The target is a SnoaL-like domain-containing protein from Gemmatimonadota, possibly represented here by a single domain. Its binding site is a stretch of beta sheet bordered by helices and loops.

Target sequence: MKWSSALASLLTLAIVACAVQEKKPAAGGDKAVVDAYVRAWNQHDTVALDTLLAADAIHEDYAQNFRGKGPKEVIAFMRGVVSAGPDYKWTVTNAIEDGKFVALEWTWTASYTGPDPTGKRVIKRRTSGKGASFAEVENGKIKRFSDYYDLASFFR

The starting design, an 85-residue minibinder: MMTREEKRERLMQLRSEASKTNREMGNDLEELEEISSSSSSSDEDEDRKLAILEQYYQTSQFNTGLLREIYSLIKELAKEEEEEE

In silico complex, binder last:
């Protein structure tokens, strides 16, 4: 299955900006970069994604057999995910930082519309599940982001 | 009882194993797709598909165990970080 179709989305401006300095975690600012990355995904914010990803960044979604190199491929992947379930919500439930690595546990919910496993029927199904990711941050940008989850568990 | 450092080291080992396991699963799915896209189907093709499916299932069960341990360690380590704030 190829996710080359792009859906146009309207940018919604959130004008309320909080100038309050965010208190850093004890392990540094890498979690803040990862939090921003997850937030950009939730907002479908391609400008933020382009800024947060290193030019040679890799995003791997092992369950979907996806490996995107660079911001353009990752943004295209995100647009395909939006197309299949525009109301998805990616929620970090636990996160730790150890040097340049951030490990996170998360949940995902979405109203999925798309082919069933046989490819012969379009299904609509509320999906939810959990997963883990590992992120490598360099110079304040995502260098590598790898997702690990059981895709089948999302359709139960 | 594992120390915090031992938990972190175990988590990195689990990440490494999960990456290897998921690449194997991806390779299996790619091979299944290649066989299934063939315009002909032989008994040898069907036998190979069944072998790949069996391998994928066993690897998937192993992967589920890795994920459970990864979730548990991330939760434990995150809780320990909060308690030190």

Both binder helices rest against the site. All structures here are computed, and every verdict comes from a predicted interface score, not from a measured affinity. Each mutant is built on the current lead, initially the starting design, and compared with it.

## Ala18Val/Ser60Asn

Ala18Val/Ser60Asn scores about level with the current lead and is not kept. On the binder's first helix, Val18 rests against target Tyr148 just as alanine does. On the second, Asn60 adds a hydrogen bond to target Asp150, with no net benefit.

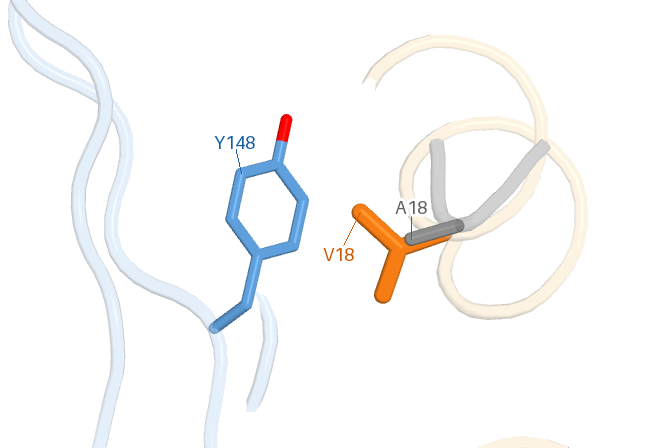
Ala18Val beside target Tyr148, with the old side chain gray, the new one orange and target residues blue. Each close-up shows one of several predicted models, with close polar atoms joined by dashes; only those that persist from model to model count as bonds in the text.

## Arg8Glu/Leu67Tyr

Arg8Glu/Leu67Tyr is a far poorer predicted binder, with no reliable pose. In the current lead, first-helix Arg8 grazes target Glu97 and Asp98, while second-helix Leu67 sits against target Tyr148, Tyr149 and Asp150. Glutamate may be repelled by the acidic pair, or tyrosine may be too bulky.

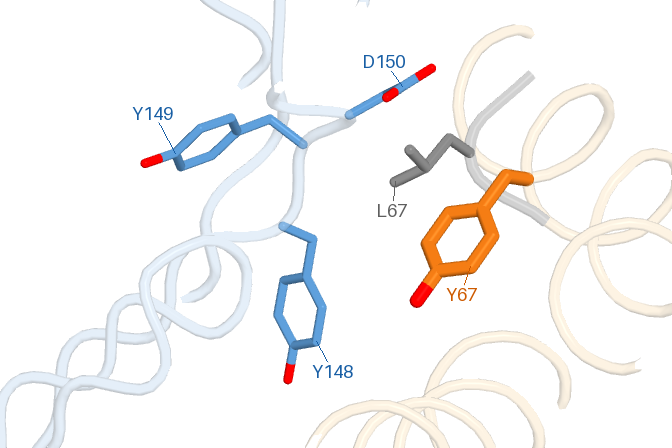
Leu67Tyr laid onto the earlier pose, with target Tyr148, Tyr149 and Asp150.

## Asn22Gly/Glu30Ala

Asn22Gly/Glu30Ala leaves the score essentially unchanged, so the current lead stays. Both replacements trim the first helix, giving up most of Asn22's contact with target Tyr62 and Glu30's faint touch on target Asn65. Binder Ser19 now meets Tyr62 and binder Arg15 engages Tyr148, which may compensate.

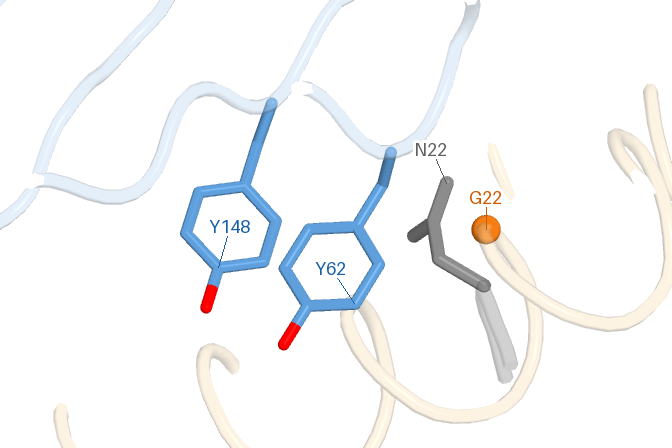
Asn22Gly with target Tyr62 and Tyr148.

## Arg15Pro/Tyr71Phe

By the score, Arg15Pro/Tyr71Phe is far inferior, and its placement is uncertain. Binder Arg15 normally lies on target Phe134 and forms a salt bridge with Glu136; proline cannot do the same and tends to disrupt helices. Binder Tyr71 covers target Glu105 and Lys130 through Ala132, and phenylalanine lacks the hydroxyl that probably bonds to the Lys130 backbone. Either change could be responsible.

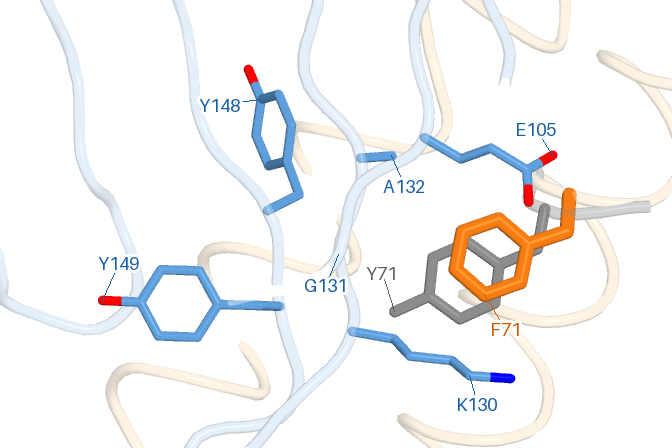
Tyr71Phe with target Glu105, Lys130, Gly131, Ala132, Tyr148 and Tyr149.

## Arg8Lys/Ile74Ala

Arg8Lys/Ile74Ala makes a much poorer predicted binder, without a dependable pose. Lysine preserves the charge at binder position 8, whereas alanine removes most of a second-helix side chain that fits against target Asn94, Ala103 and Leu104. Lost hydrophobic packing is the likelier explanation, though it is not isolated.

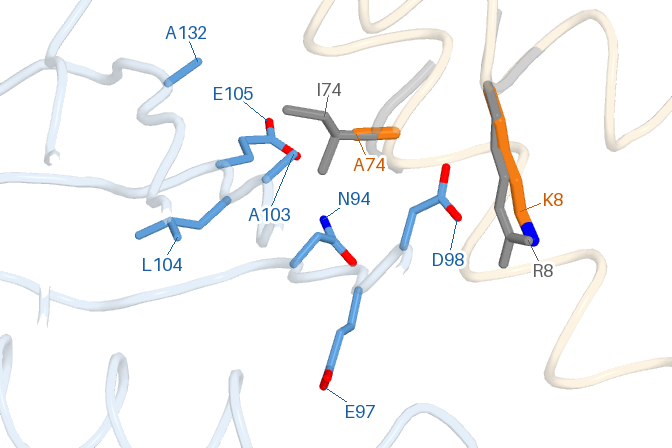
Ile74Ala and Arg8Lys laid onto the earlier pose, with target residues including Asn94, Asp98, Ala103 and Leu104.

## Leu11His/Ile74Leu

The Leu11His/Ile74Leu mutant is far inferior by the score and docks differently. On the first helix, the more polar His11 only skims target Phe134, where leucine makes a nonpolar contact. Binder Leu74 meets target Ile96 and Asp98 instead of isoleucine's partners. Shape may matter at 74 as well as hydrophobicity, but His11 could also drive the shift.

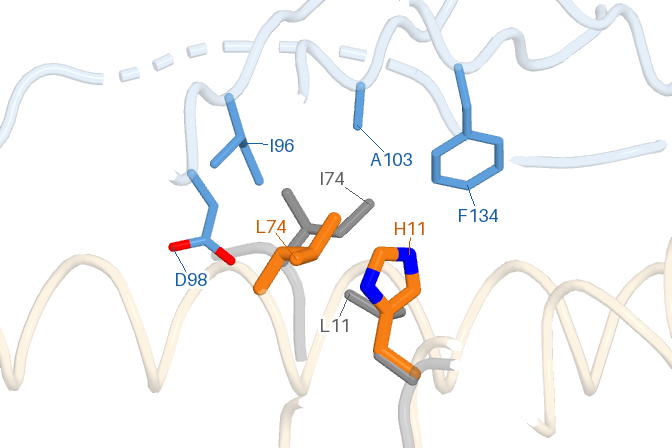
Ile74Leu and Leu11His, with the old binder laid onto the new pose, near target Ile96, Asp98, Ala103 and Phe134.

## Arg8Tyr/Leu67Phe

With Arg8Tyr/Leu67Phe, predicted binding is far poorer, and no convincing pose emerges. The binder loses a positive charge near target Glu97 and Asp98 and again brings a ring to the space beside target Tyr148. Crowding is plausible, although every mutant altering Arg8 has also fared badly.

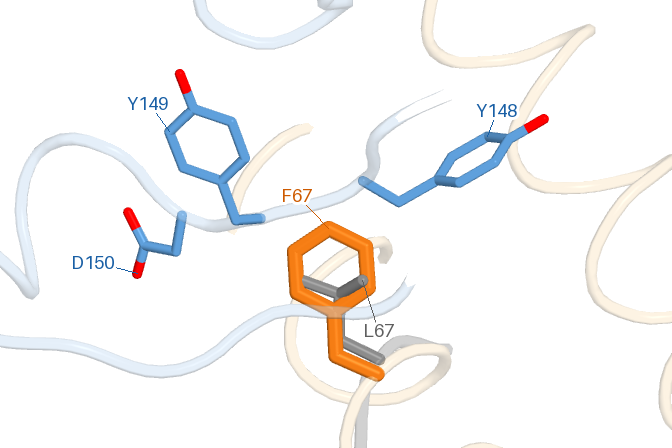
Leu67Phe laid onto the earlier pose, with target Tyr148, Tyr149 and Asp150.

## Asn22Gln/Glu81Trp

Asn22Gln/Glu81Trp is neither a better nor a poorer predicted binder, and is set aside. Binder Gln22 stays on target Tyr62 and adds a hydrogen bond to the Ala63 backbone. Late in the second helix, Trp81 gives up glutamate's salt bridge with target Lys31 and its contact with Ile96, merely brushing Glu97. Gains and losses may cancel.

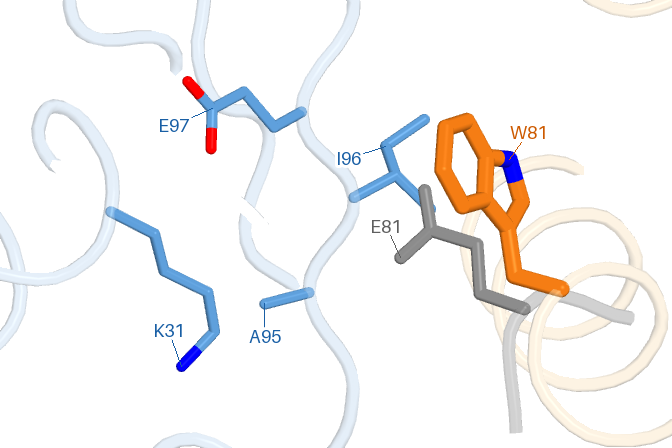
Glu81Trp with target Lys31, Ala95, Ile96 and Glu97.

## Gly26Asn/Ala78Leu

The score barely moves for Gly26Asn/Ala78Leu, and the current lead stands. First-helix Asn26 lies against target Asn65 and bonds to the Tyr62 backbone. Second-helix Leu78 extends alanine's contact with target Asn94 to Ile96. Both larger side chains fit, but binder Leu67 and Lys75 lose some packing, perhaps offsetting the gains.

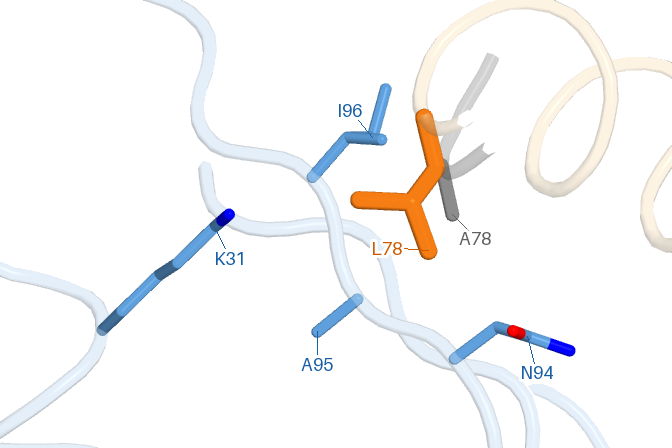
Ala78Leu with target Lys31, Asn94, Ala95 and Ile96.

## Arg23Phe/Leu77Phe

Arg23Phe/Leu77Phe is inferior by the score. First-helix Phe23, like arginine, hardly reaches target Tyr62, and second-helix Phe77 simply takes leucine's place on target Ile96. Meanwhile, binder Tyr71 loses its bond to the Lys130 backbone, and Leu67 and Lys75 lose contacts. The extra bulk may nudge the second helix out of position.

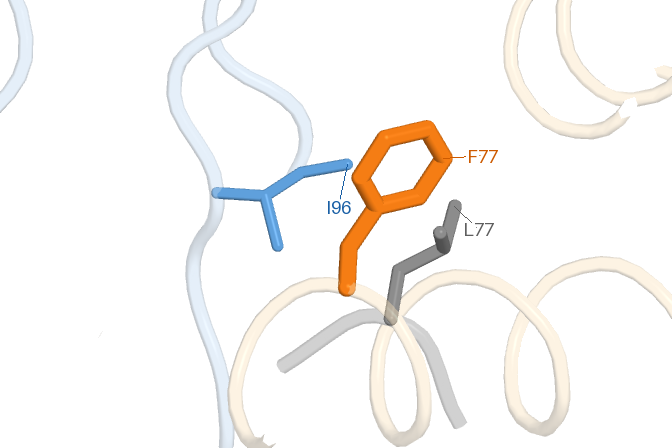
Leu77Phe with target Ile96.

## Leu67Trp/Ala78Val

A far poorer predicted binder results from Leu67Trp/Ala78Val, which has no trustworthy pose. Binder position 78, beside target Asn94, has already accepted leucine, although valine suits helices less well. Suspicion falls mainly on Trp67, since this mutant echoes the other aromatic replacements facing target Tyr148 through Asp150, this time with Arg8 intact.

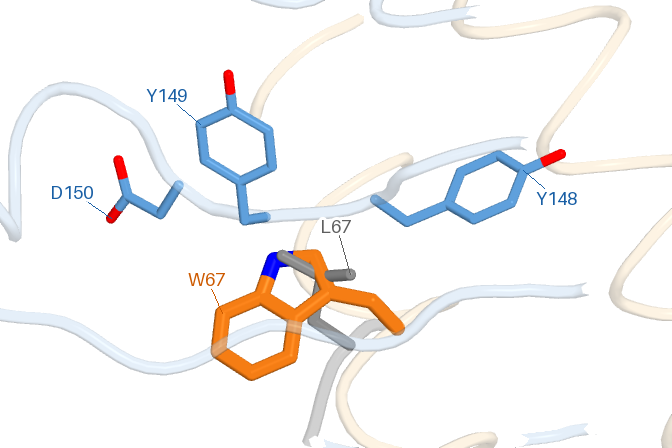
Leu67Trp with target Tyr148, Tyr149 and Asp150.

## Arg15Tyr/Asn22Asp

Arg15Tyr/Asn22Asp proves far inferior by the score and cannot be placed with confidence. Binder Tyr15 lacks arginine's flexible reach across target Phe134 and its charge for Glu136. Position 22, by target Tyr62, tolerates glycine and glutamine, which points toward the loss of Arg15, though aspartate's negative charge could also hurt.

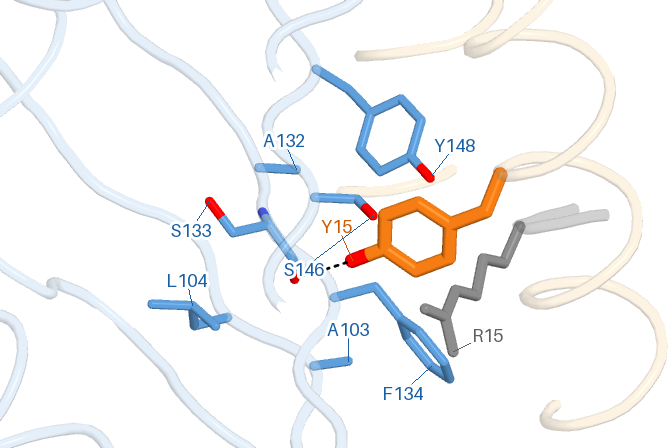
Arg15Tyr with target residues including Ala132, Phe134, Ser146 and Tyr148.

## Tyr71Arg/Ala78Asn

Tyr71Arg/Ala78Asn is a poorer predicted binder. Binder Arg71 still meets target Glu105, Lys130 and Gly131, but loses Ala132 and the backbone hydrogen bond. Binder Asn78 bonds to target Asn94, evidently not enough to compensate. Together with the phenylalanine mutant, this suggests that tyrosine's ring and hydroxyl both count.

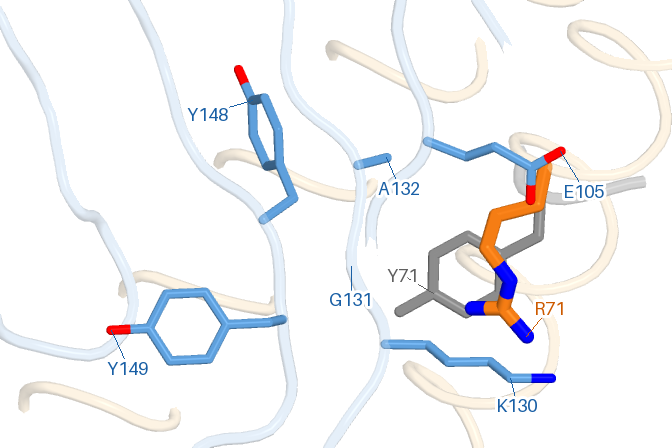
Tyr71Arg with target Glu105, Lys130, Gly131, Ala132, Tyr148 and Tyr149.

## Ser19Ala/Leu67Ile

The score marks Ser19Ala/Leu67Ile as inferior. On the first helix, Ala19 cannot make serine's hydrogen bond to target Tyr148. Binder Ile67 keeps Tyr148 and Tyr149 but no longer reaches Asp150. The missing hydroxyl, isoleucine's different branching, or both may loosen the fit around Tyr148.

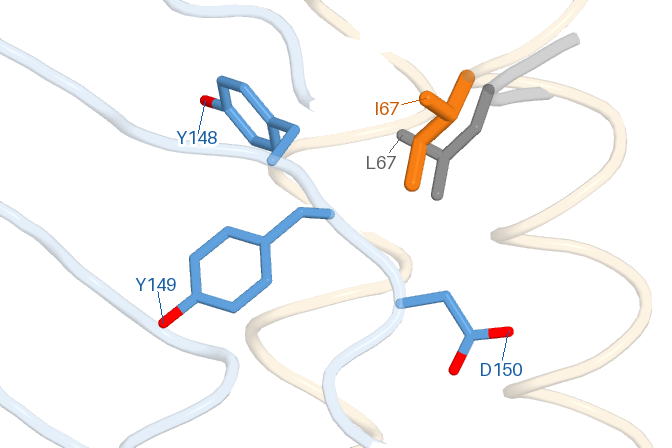
Leu67Ile with target Tyr148, Tyr149 and Asp150.

## Glu33Arg/Ser36Gln

Glu33Arg/Ser36Gln is a better predicted binder and becomes the current lead. Neither original side chain, far along the first helix, holds a steady target contact. Arg33 now bonds to the backbone of target Pro117 and rests on Thr118 and Gly119, while Gln36 meets Gly119 and Lys120.

Long polar side chains suit a loop with accessible backbone, and engaging it probably outweighs the packing lost by binder Leu67 and Ile70. Binder Asn22 also gains a bond to the target's Tyr149 backbone. The two replacements share the credit.

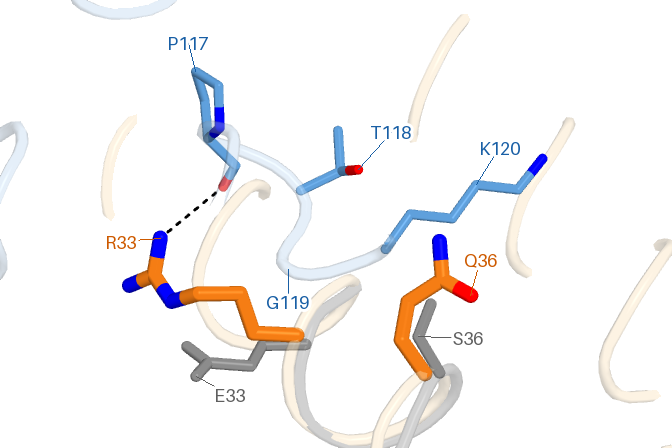
Glu33Arg and Ser36Gln, with the old binder laid onto the new pose, beside target Pro117, Thr118, Gly119 and Lys120.

## Leu32Val/Tyr56Phe

Leu32Val/Tyr56Phe is superior by the score, and both replacements are carried forward. First-helix Val32 retains leucine's contact with target Thr118. On the second helix, Phe56 gives up tyrosine's hydrogen bonds to target Asp150 and the Ala152 backbone, and nestles against Leu151 as well as Ala152.

Binder Arg33 also reaches target Pro115 and the Asp116 backbone, while Arg15 loses its salt bridge. A nonpolar ring may suit this patch better, or the smaller valine may let the loop settle closer.

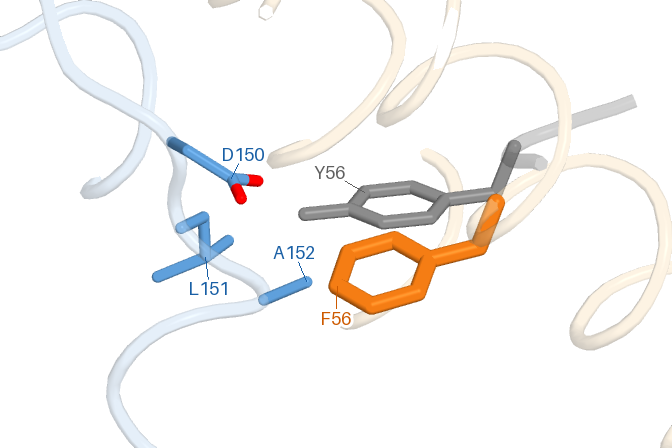
Tyr56Phe with target Asp150, Leu151 and Ala152.

## The final design

The best design overall carries Leu32Val/Glu33Arg/Ser36Gln/Tyr56Phe. It is a far better predicted binder than the start, with a confidently modelled interface.

Final sequence: MMTREEKRERLMQLRSEASKTNREMGNDLEEVREIQSSSSSSDEDEDRKLAILEQFYQTSQFNTGLLREIYSLIKELAKEEEEEE

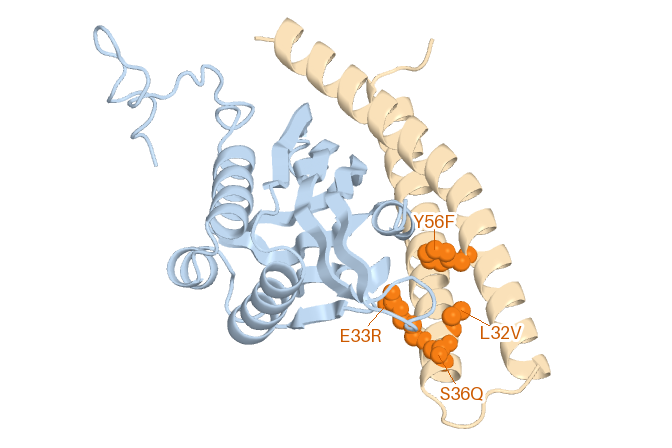
The final complex, with the target pale blue, the binder pale orange and side chains that differ from the start shown as orange spheres.

## What this target wants

Because replacements come in pairs, preferences at single positions are inferences. The predictions favor keeping the binder's central contacts: Leu67 against target Tyr148 through Asp150, Tyr71 over Lys130 through Ala132, and Ile74 against Ala103 and Leu104. On the first helix, they favor nonpolar Leu11 on target Phe134, long Arg15 across Phe134 and Tyr148, and Ser19's hydroxyl at Tyr148. Binder Arg8, which ends up salt-bridged to target Asp98, also looks worth keeping.

The predicted gains come from extending that interface, with long polar side chains at binder positions 33 and 36 reaching the target loop from Pro115 to Lys120, compact Val32 on Thr118, and Phe56 against Leu151 and Ala152.

The predictions argue against aromatics at binder position 67, shrinking or reshaping Ile74, replacing Arg15 or Tyr71, and possibly extra bulk at 77. Positions 18, 26, 30, 60 and 81 appear more forgiving, but added contacts alone do not guarantee a better predicted binder.